Designing a minibinder against a cyanobacterial DUF1824 protein

The target is a DUF1824 family protein from Cyanobacteriota, or possibly one domain of it. The site considered here spans several strands, their neighboring loops and a short helical stretch near the C-terminus.

Target sequence: MAVTQTDIRQVQTMVDTIVSHKAWGASLGVGSFITLEFGNPLPSNGEHQQTHGEWHLWIYCCAWRIEEGNEVLASSEDPRAKIELAVRRLEGLALNSIQLMPPAWDTVFNFDEEVFLRSFSIYSEESEHWMLYMPNGKVLSVGPGSSWSCESSALANYVV

Starting binder: KKISEEELEKILEKLQKQFDKYKPYFGNYDSFMKIFFESIEEIKKDYPGISHKDVNRLFYYVLFRR

Computed backbone of the complex, before any changes:
Amino acid sequence: MAVTQTDIRQVQTMVDTIVSHKAWGASLGVGSFITLEFGNPLPSNGEHQQTHGEWHLWIYCCAWRIEEGNEVLASSEDPRAKIELAVRRLEGLALNSIQLMPPAWDTVFNFDEEVFLRSFSIYSEESEHWMLYMPNGKVLSVGPGSSWSCESSALANYVV
Amino acid sequence: KKISEEELEKILEKLQKQFDKYKPYFGNYDSFMKIFFESIEEIKKDYPGISHKDVNRLFYYVLFRR
Repeated sequence: MAVTQTDIRQVQTMVDTIVSHKAWGASLGVGSFITLEFGNPLPSNGEHQQTHGEWHLWIYCCAWRIEEGNEVLASSEDPRAKIELAVRRLEGLALNSIQLMPPAWDTVFNFDEEVFLRSFSIYSEESEHWMLYMPNGKVLSVGPGSSWSCESSALANYVV
Repeated sequence: KKISEEELEKILEKLQKQFDKYKPYFGNYDSFMKIFFESIEEIKKDYPGISHKDVNRLFYYVLFRR
């Protein structure tokens, strides 16, 4: 299905809700997954649960690069120690803007201090590139291919 | 194509057990991705009405409880 101007506007409106918030809890998950939190911390309901923000951004199955000024700090294929340092660079930075590049939804997250997180689509089927969990209980997902969705994350969604 | 509450609970238990079993070996991308994809394929085999995307989301719930 072709990406429409309405699709672009809808996705842009949802991601813009995190603009001006500072990233916190910047973390490298298993492999090269990046997770960032925005907004107020949500209450924890488990002893070993990591605290999450009102918005939770997960850079998932895609290639990515973190840049500062005219320098590449790390790319998703670099050794873990190098990418861990680059991911920590995002901590405390405000998000100034988000540029979406349809049809594949390559995305640039523009932070303070000339720091950029660029995500690149590498899957046309099955795997999302990134997801944004939002305070309204919905998850904005982009990818695979040209697809996007905004669906509730509630477990009841999966039950007849 | 949804599943019963009983099936959902069994899937979540299976995903949690697989995560817990291999958690001490995390820290290597290849090992995690192997566990991750094998868990998805087993669930899809045992519950053919559930999509790859849905299993992926359930695994995310197990990891982050969100």

The binder has 66 residues and three helices, and it begins without a reliable docking position. All structures here are predictions, and every verdict on binding is computed from them, not measured. Each step edits the best design so far, called the parent.

What does I3L+L8V+F64R do? It is predicted to diminish binding. The edits reshape a side chain in the binder's opening loop, shorten one in helix 1 and swap an aromatic ring for a charge in helix 3. Neither version docks convincingly, so contacts cannot explain the result, and the parent stays.

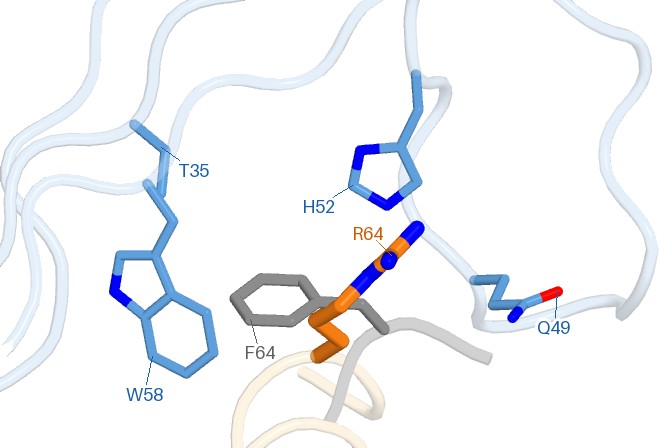
F64R is shown near target Gln49, His52 and Trp58, with the old side chain gray, the new one orange and target residues blue. Here and below, any dashes link polar atoms that lie close in one sampled model; the text follows the consensus of the predictions, so the two can differ.

How does L8Y+F32M+Y61S fare? This variant is expected to be a weaker binder and is dropped. Helix 1 gains a ring while helices 2 and 3 each lose one, but there is still no trustworthy pose to interpret.

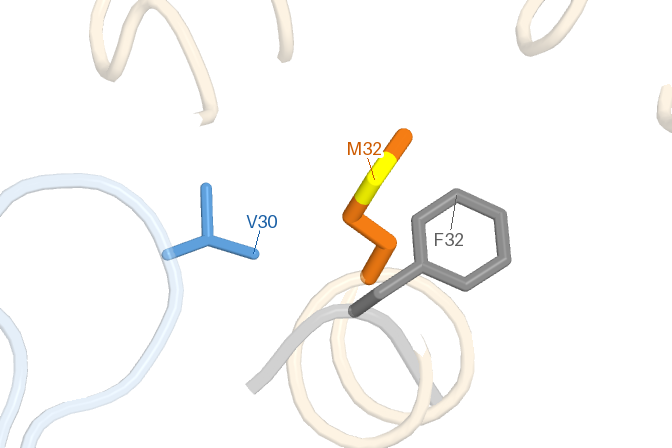
F32M is shown near target Val30, with the old binder overlaid on the new pose.

What comes of K2L+K53W+N56L? Predicted affinity falls, and the parent is retained. Hydrophobic side chains replace polar ones in the opening loop and helix 3 without settling the binder on the target, leaving the cause unknown.

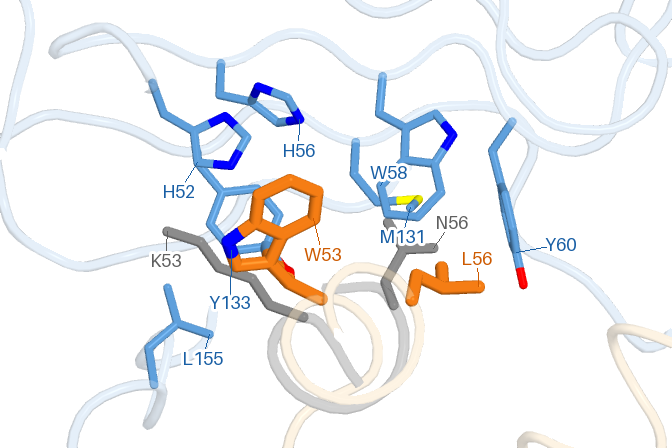
K53W+N56L is shown near target Trp58, Tyr60 and Met131, with the old binder overlaid on the new pose.

What happens with S4P+Y29V+F32Y+F64Y? The modelled interaction gets stronger, and this becomes the parent. A definite pose appears, with binder Pro4 against target Val160. In helix 2, Val29 meets target Arg80 and Tyr32 meets target Val30. In helix 3, Tyr64 rests on target His52 and His56, plausible partners for an aromatic ring. No edit can be credited individually.

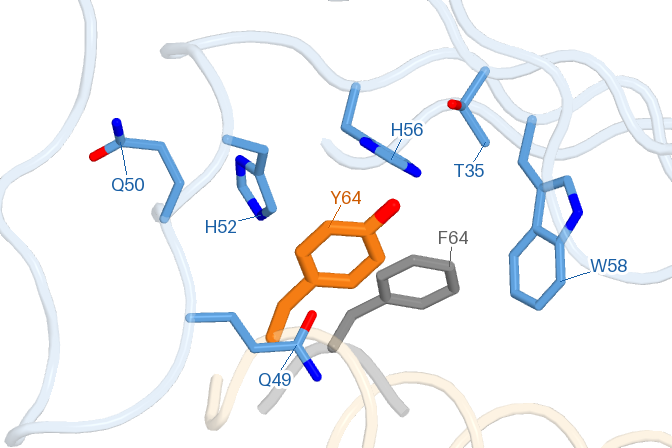
F64Y is shown with target Gln49, His52, His56 and Trp58.

What is the effect of N56R+R65N+R66Q? It is predicted to boost binding and is carried forward. The pose shifts. Binder Asn56 in helix 3 lies against target Trp58 and Tyr60, hydrogen bonding to Tyr60 and Glu128, whereas Arg56 lies against Glu126 and forms a salt bridge with Glu128. A positive charge probably suits this acidic loop.

At the binder's tail, position 65 trades packing on target His48 for a backbone hydrogen bond to Gln49, and position 66 goes from packing on target Leu42 and His52 to only glancing contact nearby. Binder Tyr32 also gains packing on target Phe33 and Tyr60, with a hydrogen bond to the latter.

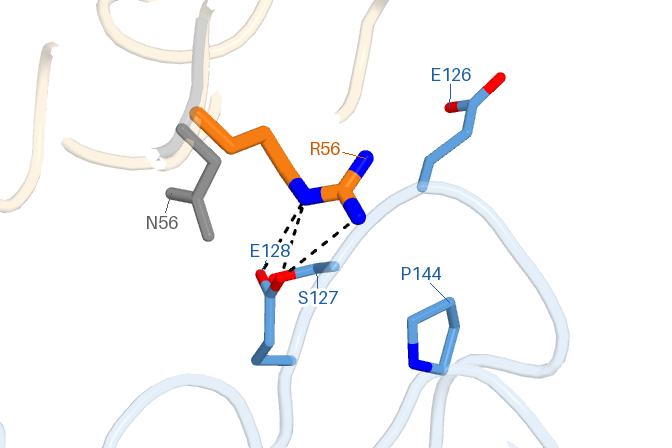
N56R is shown with target Glu126, Ser127 and Glu128, with the old binder overlaid on the new pose.

Where does K2R+L12A+V29A lead? Predicted affinity falls sharply, so the edits are discarded. In the parent, Lys2 lies along target residues 158 to 160, Leu12 in helix 1 touches target Leu155, and Val29 touches target Phe33. The variant has no dependable pose. Alanine may be too small to maintain that hydrophobic packing, though the arginine could also contribute.

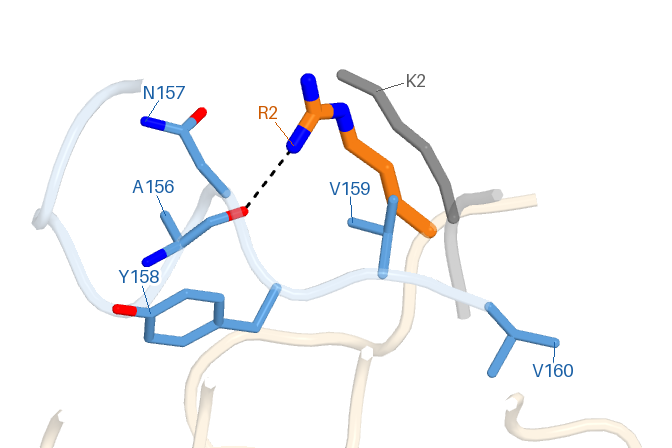
K2R is shown beside target Tyr158, Val159 and Val160.

How does K2M+Y32M+Y61M+L63M compare? It is expected to be a much weaker binder, and the parent stands. Binder Met32 still touches target Val30 and Phe33 but loses the tyrosine's packing and hydrogen bond with target Tyr60. Met2 keeps only target Val160. Met61 adds target Tyr158 to its Leu155 contact, and Met63 adds target Tyr60 to Trp58. These gains may not repay the loss of a rigid ring that can also hydrogen bond.

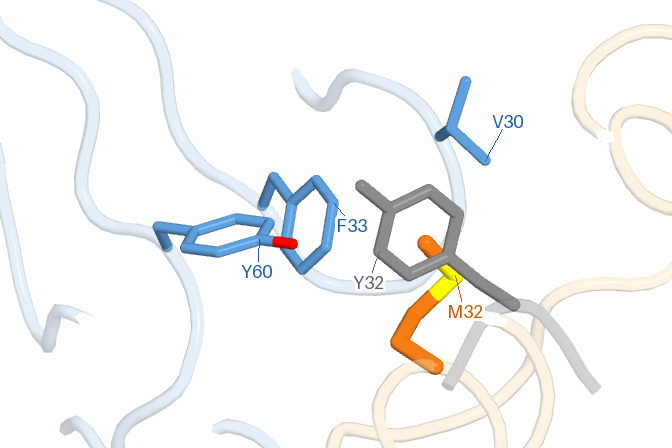
Y32M is shown with target Val30, Phe33 and Tyr60.

What does Y60I+L63Q bring? These helix 3 edits are predicted to improve binding, and both are kept. Binder Ile60 preserves the tyrosine's packing on target Trp58, Tyr60 and Met131 while giving up its contact and hydrogen bond with Glu128. Gln63 sits on target Trp58 as leucine does. A compact hydrophobic side chain may fit this patch better, but the contacts offer no clear explanation.

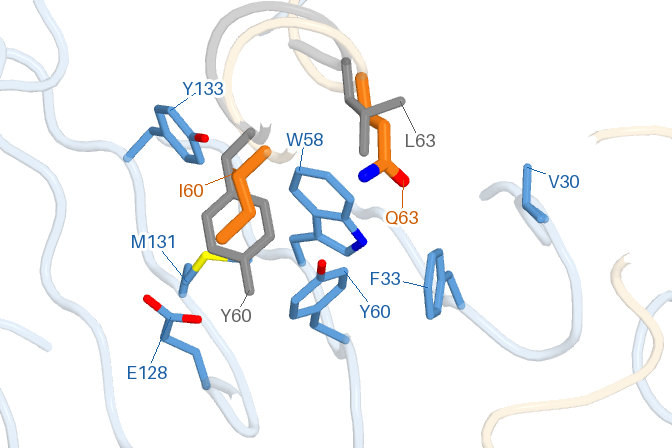
Y60I+L63Q is shown with target Trp58, Tyr60, Glu128 and Met131.

What follows from L8Y+Q63I? The modelled interaction gets weaker, so neither edit stays. Binder Leu8 packs on target Leu155 and Tyr158. Tyr8 leaves Leu155, reaches Val159 and hydrogen bonds to the backbone of Tyr158, while binder Ile3 loses its backbone bonds to target Tyr158 and Val160. The larger ring may disturb that pairing. Ile63 simply keeps the contact with target Trp58.

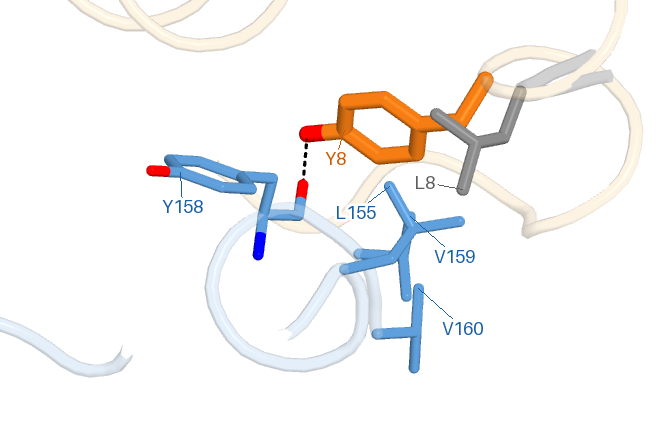
L8Y is shown with target Leu155, Tyr158, Val159 and Val160.

How does I3L+Y64R turn out? It is predicted to impair binding severely and is rejected. Binder Leu3 keeps the backbone bond to target Tyr158 but not Val160. Arg64 still touches target His52 and Tyr133, yet lacks the tyrosine's packing on His56 and its backbone bond to His52. A flexible, charged chain may fit poorly among these rings.

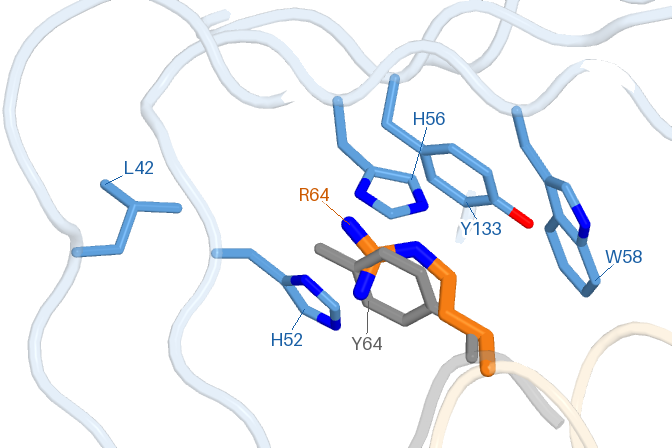
Y64R is shown with target His52, His56 and Tyr133.

What changes with F26M+M33R? Predicted affinity rises, giving a new parent. In the loop before helix 2, binder Met26 retains the phenylalanine's contact with target Val30 and adds backbone hydrogen bonding with Gly31. In helix 2, Arg33 stays against target Cys61, reaches Tyr123 and replaces methionine's packing on Ser127 with a hydrogen bond. Arginine's long stem and polar tip seem suited to this mixed surface, though either edit could drive the gain.

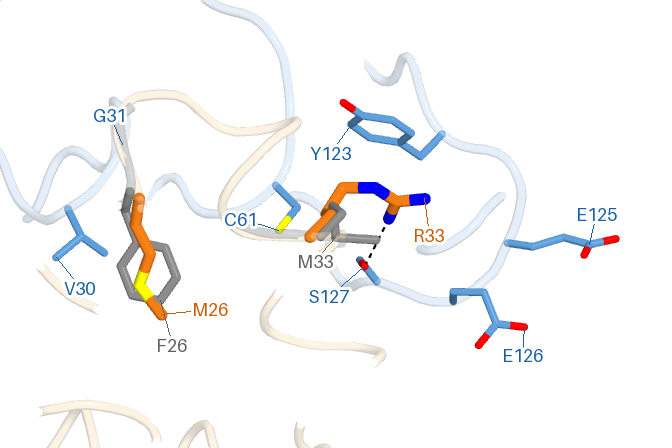
F26M+M33R is shown with target Val30, Gly31, Cys61, Tyr123 and Ser127.

What results from K2R+I3T? This is expected to be a far weaker binder and is set aside. Binder Lys2 packs on target Val159 and Val160, and Ile3 pairs with the target backbone, but neither replacement holds a lasting contact. Binder Met26 also loses its bond to target Gly31. A hydrophobic side chain at position 3 may help position the loop for pairing.

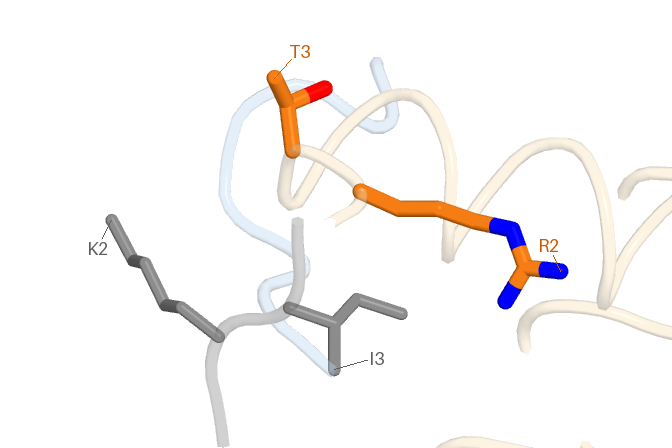
K2R+I3T is shown with the old binder overlaid on the new pose and no target residue near enough to draw.

How does D30E+R56V+Y64H+N65S perform? The modelled interaction gets much weaker, and the parent is unchanged. No reliable pose remains. Binder Asp30 only grazes target Tyr123 in the parent, but the other edits affect the salt bridge to target Glu128, the packing around His52 and the backbone bond to Gln49. Valine cannot form a salt bridge, which is one of several possible causes.

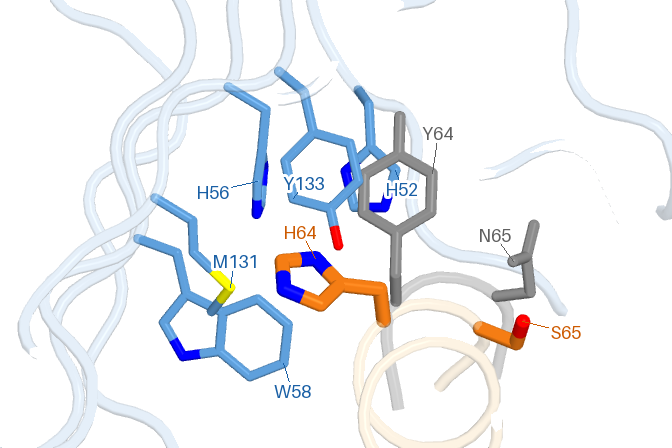
Y64H+N65S is shown near target His52, His56 and Tyr133, with the variant overlaid on the parent's pose.

What does K1Q+F19Y do? Predicted binding is essentially unchanged, and the parent stays. Binder position 1 brushes target Tyr158 with either side chain, while position 19 in helix 1 eases away from target Val30. Both probably lie at the interface's margin.

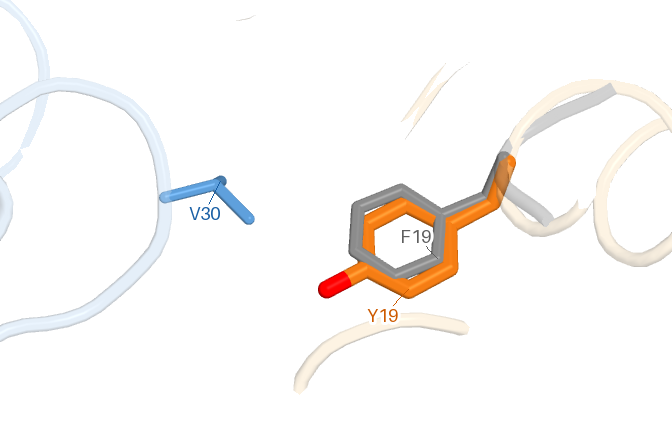
F19Y is shown beside target Val30.

What comes of R56H+Y61I? Predicted affinity drops steeply, and the variant is discarded. The parent's Arg56 pairs with target Glu128 and its Tyr61 packs on target Leu155, while the variant fails to dock reliably. Histidine is shorter than arginine and mostly uncharged, so suspicion again falls on the salt bridge, although Y61I may share the blame.

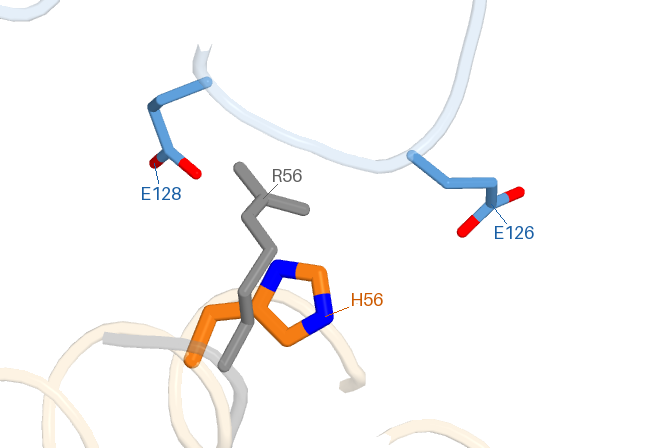
R56H is shown near target Glu126 and Glu128, with the variant overlaid on the parent's pose.

How does R33H+D54Q+R57G fare? The modelled interaction is about as strong as before, so the parent is kept. Binder His33 holds target Tyr123 and Ser127 but loses Cys61. In helix 3, Gly57 gives up arginine's salt bridges to target Glu128 and Glu151 and its hydrogen bond to Ser149. Position 54 exchanges packing on target Tyr158 for hydrogen bonds to the backbone of Val159 and Val160, which may offset those losses.

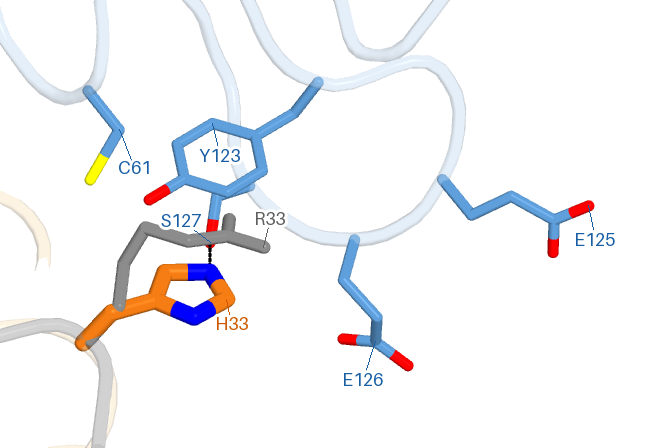
R33H is shown with target Cys61, Tyr123 and Ser127.

What happens with I3L+F36L+Y47H? It is predicted to boost binding and becomes the parent. Binder Leu3 keeps isoleucine's backbone bonds to target Tyr158 and Val160. Position 36 in helix 2 makes only faint contact before and after, and loop position 47 makes no lasting contact. The gain may be indirect, since binder His52 and Arg56 now pack on target Glu126, and Arg56 hydrogen bonds to its backbone. Leucine's acceptability here also suggests that Y64R is the more damaging half of I3L+Y64R.

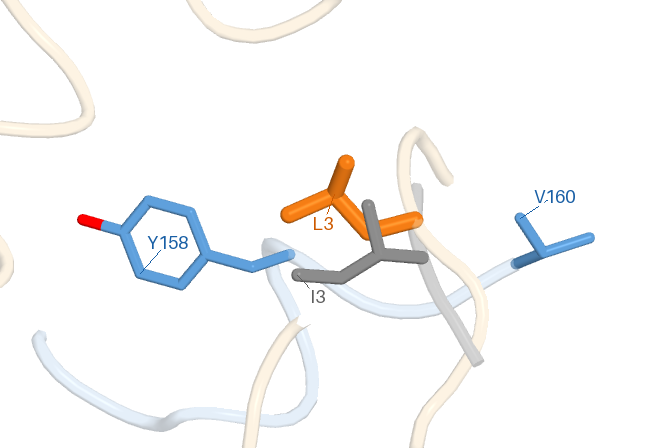
I3L is shown with target Tyr158 and Val160.

This design is the best overall, with a confidently modelled interface and far stronger predicted binding than the start.

Final binder: KKLPEEELEKILEKLQKQFDKYKPYMGNVDSYRKILFESIEEIKKDHPGISHKDVRRLFIYVQYNQ

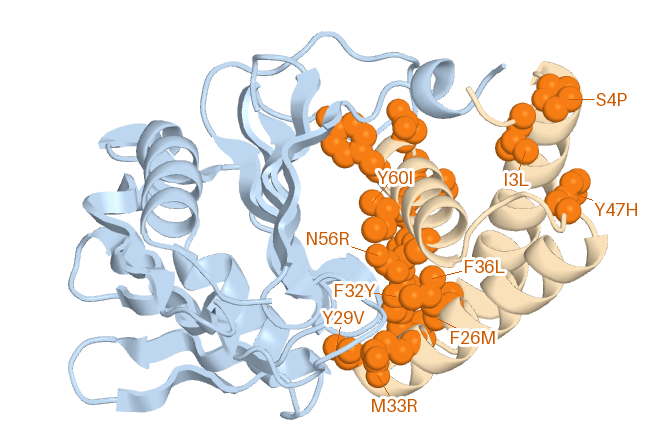
The final complex is shown with the target pale blue, the binder pale orange and side chains that differ from the start as orange spheres.

The predictions favor a binder that combines hydrophobic packing with well-placed polar groups, though grouped edits leave each preference an inference. Along helix 3, they favor arginine at 56 facing target Glu126 and Glu128, isoleucine at 60 on target Trp58, Tyr60 and Met131, and tyrosine at 64 among target His52, His56 and Tyr133. In helix 2, they favor tyrosine at 32 against target Phe33 and Tyr60, and a hydrogen-bonding side chain at 33 for target Ser127. Binder Met26 and Val29 pair with the backbone of target Gly31.

The target's C-terminal stretch appears to want leucines at binder positions 8 and 12 against its Leu155, and leucine or isoleucine at 3, where the backbones pair. The predictions argue against removing the charge at 56, replacing the tyrosines at 32, 61 or 64, enlarging position 8, trimming 12 and 29 to alanine, or combining arginine at 2 with threonine at 3.